Changes to a minibinder against an Hpt domain-containing protein

The target was an Hpt domain-containing protein from Desulfobacterales.

Target sequence: MKQTITVKSKIKKFIPQFLENTKNDIELLKKSLQAKNYDEIHRNAHSMKGYAKPFGFGYLGELAAQLQQAAKDQAFEDAESLIEELDEYYDNIEIVYS

Starting binder sequence: QEVDVDGLRVRVERSGDVFQVTIRDPDDDERFTFLVEPNETVEYDEDGYYVRIEVKSDSDHIIISIKFRDDDGNVYTIDIRIN

Predicted starting complex, target first:
């Protein structure tokens, strides 16, 4: 299902790198999950929560915040489900500039 | 433009009137990203970290002033001049 995100035109130049960083962070999360490295998941989720907000990606930030908590709790199944949802969300992003 | 102060890495990128400021704490692998406009101040005070970023326009120069305190209490003060 497509996820339409409205982004301010004045930050358009930053968006390609933001998307690449987000993809790379999701791939790192997948590796960290397989290694059960919850400290790494926690740090990465915290970073993603932080950069999602100023770029206007509220749902990305919500998922990242939930993942940060799941990592703190060492809740493998919750973290796995959230990372899968992050991956699906990313693949379905459609950006509209305002 | 990138500045390294005692291992703290600060990167500033500009798009028109918007500055993206990225701060990387190498000790904890924590990354912070801010979007700041001229004459704007942003503050972050969570999880034991403090960040204050001010962008001031002075004649033909823009100065980005950054104060960063890590979770160990180390304080960094960085000024970056943009022409």
């Amino acid at each position: 299902m497509k996820q339409t995100i409205t982004v301010k035109s004045k930050i358009k130049k930053f968006i390609p790198q933001f998307l690449e960083n987000t993809k790379n962070d999701i791939e790192l999360l997948k590796k960290s999950l397989q290694a059960k490295n919850y400290d790494e998941i926690h740090r990465n989720a915290h970073s993603m929560k932080g950069y999602a907000k100023p770029f206007g990606f509220g749902y990305l930030g919500e998922l990242a915040a939930q993942l940060q908590q799941a990592a703190k709790d060492q809740a493998f199944e919750d973290a796995e489900s959230l990372i899968e949802e992050l991956d699906e969300y990313y693949d379905n992003i459609e950006i509209v500039y305002s | 433009q990138e500045v390294d102060v005692d291992g703290l890495r600060v990167r500033v990128e500009r798009s028109g009137d918007v500055f993206q400021v990225t701060i990387r704490d190498p000790d904890d692998d924590e990354r912070f990203t801010f979007l700041v406009e001229p004459n704007e101040t942003v503050e972050y005070d969570e999880d034991g970290y403090y960040v204050r970023i001010e962008v001031k326009s002075d004649s033909d120069h823009i100065i980005i002033s950054i104060k960063f305190r890590d979770d160990d209490g180390n304080v960094y003060t960085i000024d970056i001049r943009i022409n």

All structures and outcomes here were predicted by computation, and none was checked by experiment.

Step 1 made the change V18L in strand 3 of the binder, where valine rested against the target's Lys10, Ile11 and Phe14. Predicted affinity fell, and the starting design remained the parent sequence. The variant could not be placed reliably on the target, possibly because the site had little room for the longer leucine.

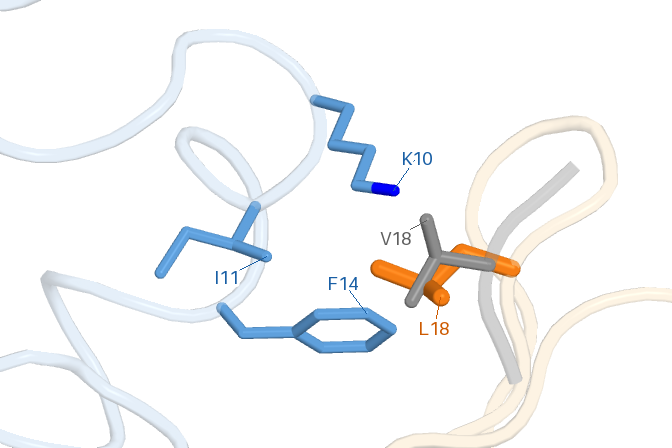
V18L beside target Lys10, Ile11 and Phe14, with the old side chain in gray, the new one in orange and target residues in blue. Here and below, any dashes link polar atoms that lie close in one sampled model; the description keeps to bonds found in a majority of the models.

Step 2 combined D28N and E30D in a loop with E46L in strand 5. Asp28 had no lasting contact, Glu30 hydrogen-bonded to target His46, and Glu46 grazed target Lys49. Predicted affinity fell sharply, and the set was dropped. No clear binding arrangement emerged, so the loss could not be traced to a particular change or contact.

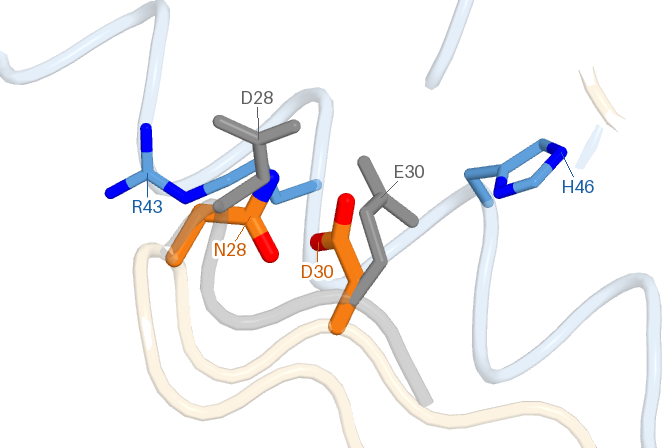
E30D and D28N near target Arg43 and His46, with the designs superimposed.

Step 3, E37R, reversed the charge of a loop glutamate that formed a salt bridge with target Lys10. A large fall in predicted affinity followed, and Glu37 stayed. The binder's placement became uncertain, plausibly because an attraction to the lysine had turned into repulsion.

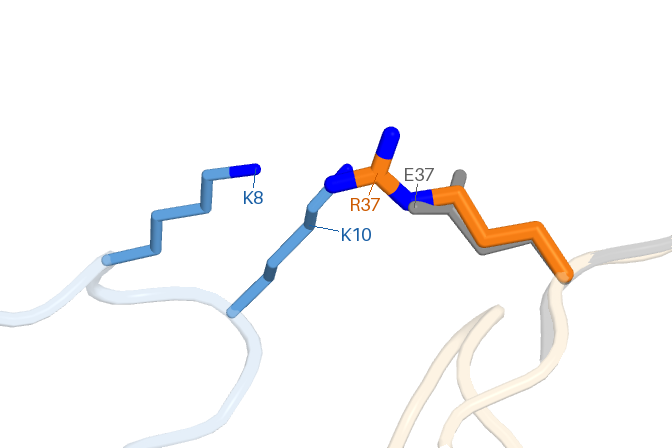
E37R near target Lys8 and Lys10, with the designs superimposed.

Step 4 brought together D29R and E30I in the loop and F32Y in strand 4. Asp29 brushed target Arg43, Glu30 hydrogen-bonded to target His46, and Phe32 lightly touched that histidine. Predicted affinity rose, and all three changes entered the parent sequence.

Arg29 formed a salt bridge with target Glu40 and lay against target Ser47 and Arg43, despite the latter's like charge. Ile30 packed against target Asn21 and Tyr51 and made a backbone hydrogen bond to Ser47, while Tyr32 had no consistent partner. Binder Asp27 also paired with target Arg43, although binder Arg31 and Tyr44 lost their links to target Asp25 and His46, respectively. The new charge pairing and nonpolar packing probably outweighed those losses, but no change was tested alone.

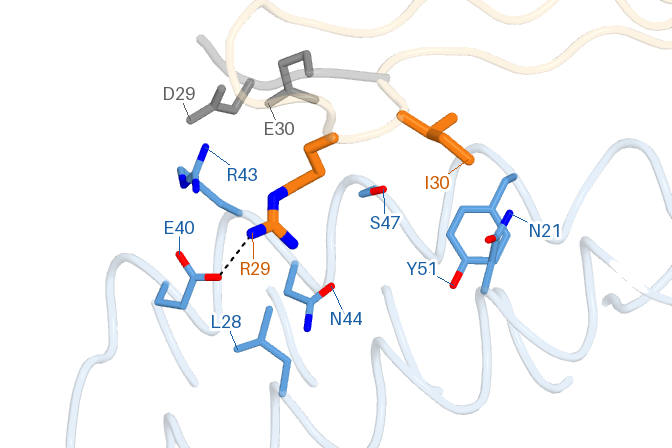
D29R and E30I among target Asn21, Glu40, Arg43, Ser47 and Tyr51, with the designs superimposed.

Step 5, Q20G, removed a strand 3 side chain that leaned on target Phe14. Predicted affinity fell, so glutamine was retained. Gly20 hardly reached the ring, and despite new polar contacts from binder Arg31 and Tyr32, the loop lost its salt bridges to target Glu40 and Arg43. Glycine may have both reduced packing and loosened the strand.

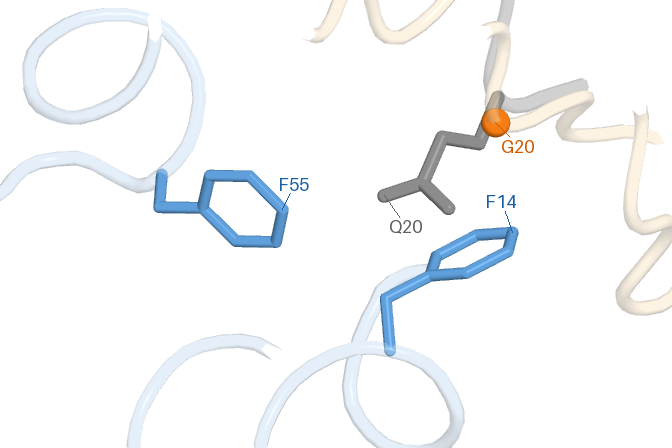
Q20G beside target Phe14 and Phe55.

Step 6 tried Q20K at the same contact with target Phe14. Predicted affinity was essentially unchanged, and the parent sequence stood. Lys20 still lay against the ring, while binder Val18 gained contact with target Ile11, and binder Thr33 with target Gly50 and Phe55. Lysine's long hydrocarbon stem could apparently stand in for glutamine.

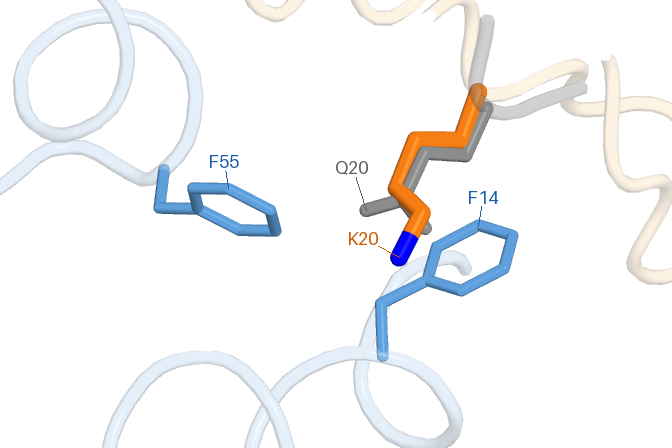
Q20K beside target Phe14 and Phe55.

Step 7 paired R14Y in strand 2 with V18F. Arg14 made a backbone hydrogen bond to target Lys13, and Val18 sat against target Lys10 and Phe14. The pair was discarded after a steep fall in predicted affinity. Modelling gave no dependable complex. Crowding at binder position 18 would fit both this result and V18L, though the tyrosine could also have contributed.

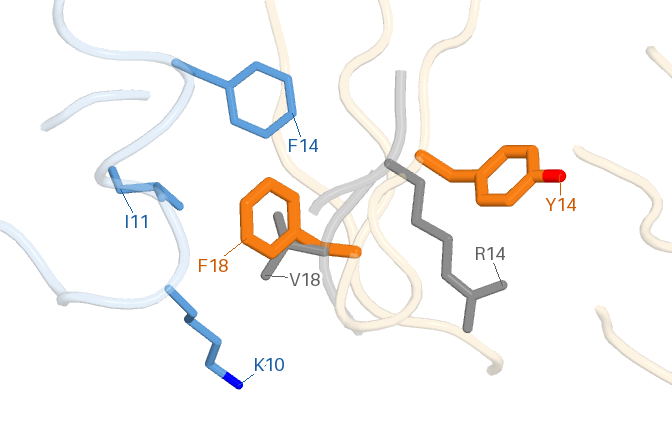
V18F and R14Y with target Lys10, Ile11 and Phe14.

Step 8 introduced E13K in strand 2, where glutamate only skimmed target Phe14. Predicted affinity fell, and the change was not kept. The lysine touched the ring just as lightly. Some contacts formed elsewhere, but binder Arg14 lost its bond to target Lys13, and the loop's salt bridges to target Glu40 and Arg43 disappeared. Added positive charge near the target's Lys13 may have been unfavorable.

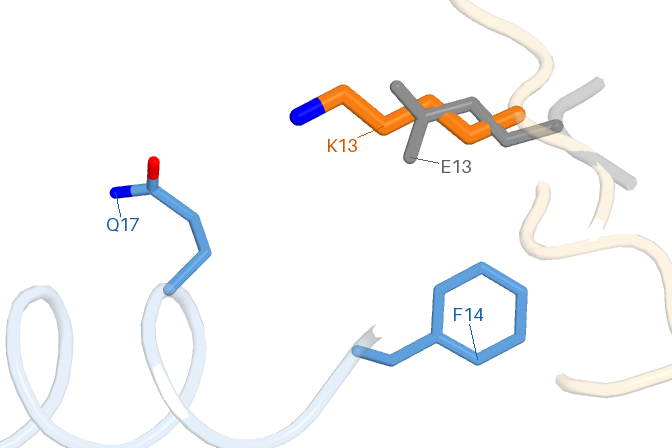
E13K near target Phe14 and Gln17.

Step 9 made R31L and L35F in strand 4. Arg31 had no persistent contact, whereas Leu35 sat in a hydrophobic patch of target Ile11, Phe14, Pro54 and Phe55. Predicted affinity rose, and both changes were carried forward.

Phe35 occupied the same patch, and Leu31 grazed target His46 and Gly50. Binder Thr33 gained a backbone-to-backbone hydrogen bond with that glycine, while binder Val18 lost contact with target Phe14. An aromatic ring may have filled the patch more fully, but its effect could not be separated from the replacement of arginine.

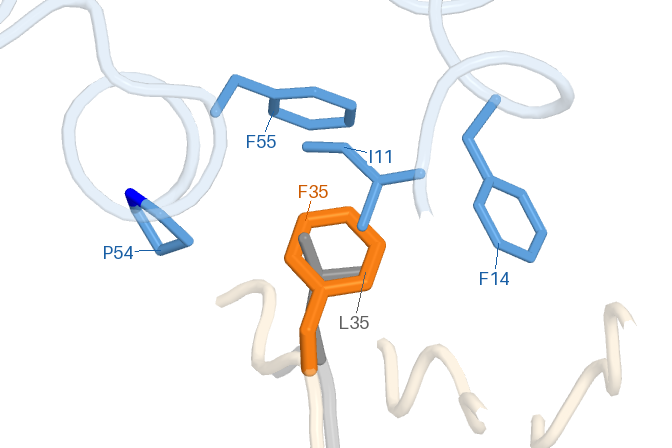
L35F with target Ile11, Phe14, Pro54 and Phe55.

Step 10, E46D, shortened a strand 5 side chain that had no regular partner on the target. The result was a rise in predicted affinity, and Asp46 joined the parent sequence. The aspartate kept the negative charge and likewise made no stable contact in this model, leaving the gain unexplained.

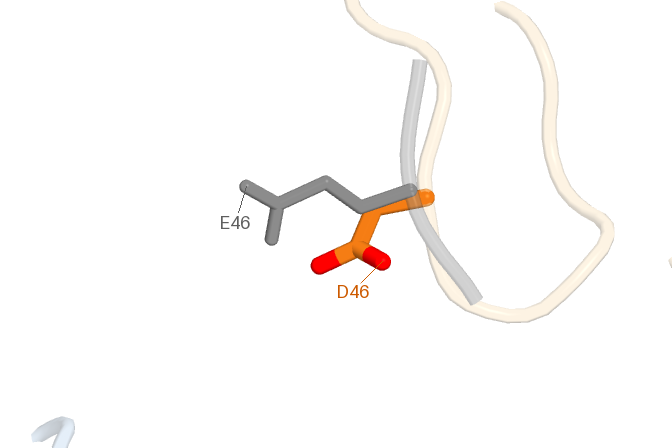
E46D, with no target residue close enough to be drawn.

Step 11 applied Q20N to the glutamine lying against target Phe14. Predicted affinity fell markedly, and Gln20 stayed. Asn20 still met the ring. Binder Thr33 lost its backbone bond to target Gly50 while gaining contact with target Phe55, and binder Asp71 bonded to target His46. Together with glycine and lysine, this suggested that the position needed a long side chain, although the contacts did not clearly explain why asparagine cost more than glycine.

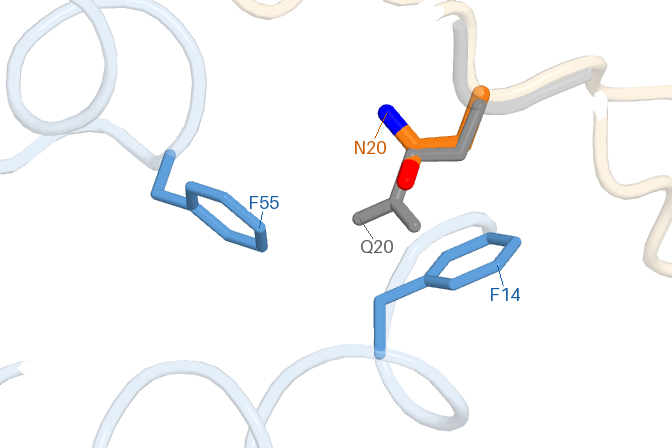
Q20N beside target Phe14 and Phe55.

Step 12 placed S59R in a loop where serine did not engage the target. Predicted affinity held about level, and the change was left out. Arginine found no partner either, consistent with a position outside the interface.

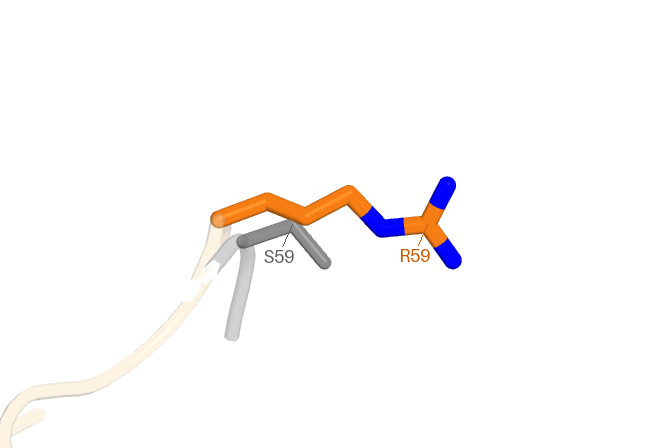
S59R, with no target residue near enough to show.

Step 13 made N74K in strand 8, where asparagine had no sustained target contact. Predicted affinity rose, and the variant became the parent sequence. Lys74 added positive charge but did not engage the target either, so its contacts offered no explanation.

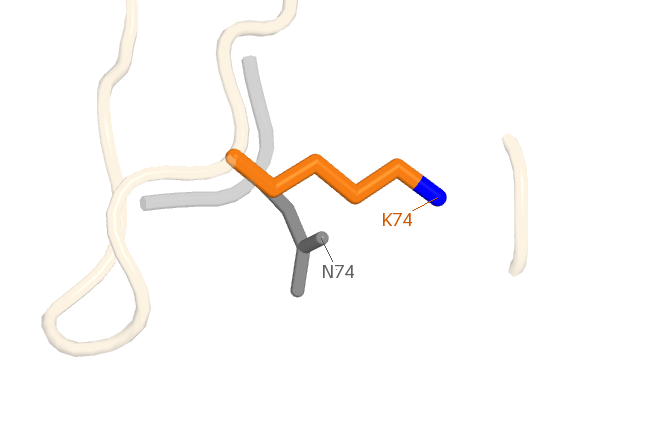
N74K, with no target residue close enough to appear.

Step 14 combined F34L and F35L in strand 4. Phe34 had no lasting target contact, and Phe35 covered target Ile11, Phe14, Pro54 and Phe55. Predicted affinity fell a long way, and both phenylalanines were retained.

Leu35 reached the same patch, and Leu34 stayed clear of the target. Binder Val18 and Arg29 gained packing, but binder Glu13 and Asp27 lost salt bridges to target Lys13 and Arg43, respectively. A preference for an aromatic residue at position 35 would agree with step 9, though Phe34 might also have supported the binder's fold.

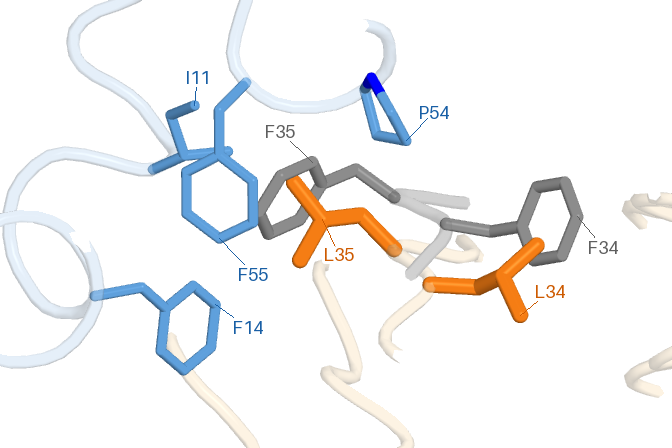
F35L and F34L with target Ile11, Phe14, Pro54 and Phe55.

Step 15 joined R14Q to Q20K. Arg14 had its backbone hydrogen bond to target Lys13, and Gln20 rested on target Phe14. Predicted affinity fell, and neither change was adopted. Lys20 preserved the packing, but Gln14 lacked the bond and merely brushed Phe14. Salt bridges from binder Glu13 to target Lys13 and from binder Asp46 to target Lys49 also vanished. R14Q was the likelier cause, since Q20K alone had been neutral, albeit in an earlier parent sequence.

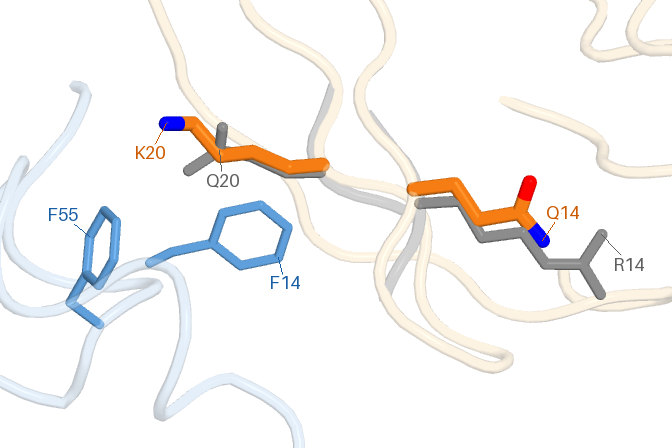
Q20K and R14Q with target Phe14 and Phe55.

Step 16, E37D, shortened the loop residue paired with target Lys10. There was a fall in predicted affinity, so glutamate remained. Asp37 still formed the salt bridge, and the contacts alone did not account for the loss. Glutamate's extra reach may have allowed better geometry.

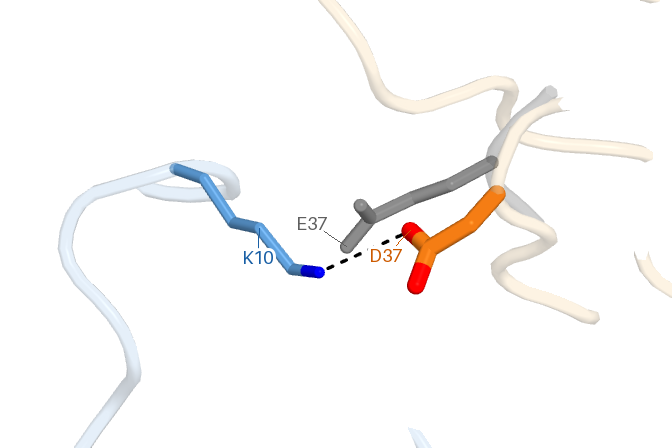
E37D beside target Lys10.

Step 17 introduced Y32E in strand 4, where the tyrosine by now lay against target His46 and Gly50. Predicted affinity fell steeply, and the change was rejected. Glu32 kept only a faint contact with Gly50, and binder Asp46 and Asp47 lost their links to target Lys49 and Gln68, respectively. Losing the ring's packing probably mattered, and another negative charge may have disturbed those aspartates.

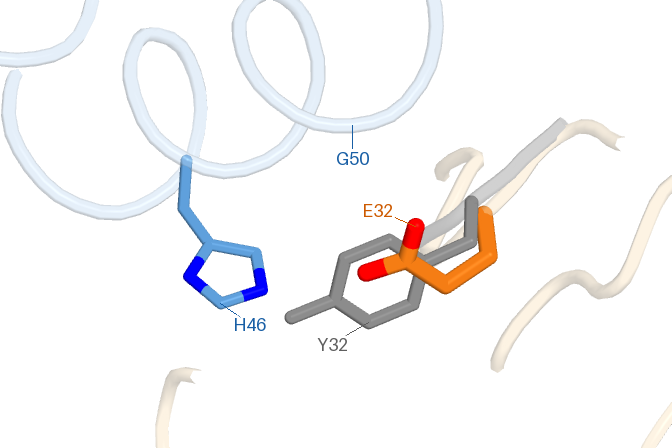
Y32E beside target His46 and Gly50.

Step 18 paired R14Q with T77E in strand 8. Arg14 made the backbone hydrogen bond to target Lys13, while Thr77 had no stable target contact. Predicted affinity fell, leaving the parent sequence as it was. Gln14 kept the bond this time and Glu77 found no partner, but binder Asp25 and Asp27 lost their salt bridges to target Arg43, and binder Asp47 its bond to target Gln68. Both R14Q variants thus lost ground, with or without the backbone bond, hinting that the arginine side chain itself was useful, although it was never changed alone.

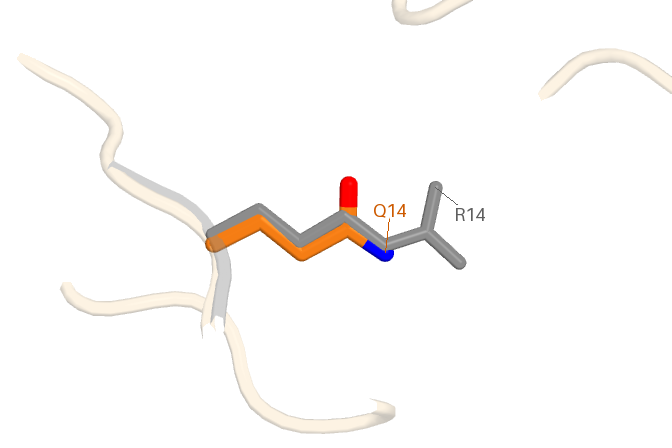
R14Q, with no target residue near enough to be drawn.

The best design was the one from step 13, carrying D29R, E30I, R31L, F32Y, L35F, E46D and N74K. Its predicted affinity was far above that of the start, and its interface was modelled with confidence.

Final binder sequence: QEVDVDGLRVRVERSGDVFQVTIRDPDDRILYTFFVEPNETVEYDDDGYYVRIEVKSDSDHIIISIKFRDDDGKVYTIDIRIN

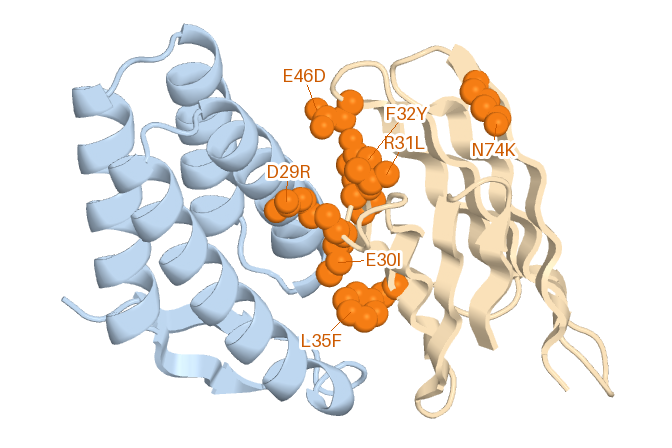
The whole final complex, with the target in pale blue, the binder in pale orange and side chains that differ from the start as orange spheres.

Against this target, the predictions favored covering the hydrophobic patch of Ile11, Phe14, Pro54 and Phe55, probably best with an aromatic residue at binder position 35, supported by a compact valine at 18 and a long glutamine or lysine at 20. In the favored design, binder Tyr32 lay on target His46 and Gly50, binder Ile30 and Thr33 met target Tyr51, and the Thr33 backbone bonded to that of Gly50.

Around this packing, the predictions favored complementary charges. Binder Glu37 faced target Lys10, binder Glu13 faced target Lys13, binder Asp25 and Asp27 faced target Arg43, binder Asp46 and Asp47 faced target Lys49, and binder Arg29 faced target Glu40. They also favored Lys74 and probably Arg14 in the binder, for less evident reasons. The binder changes they argued against were extra bulk at 18, shorter side chains at 20 or 37, positive charge at 13 or 37, and an acid in place of the ring at 32.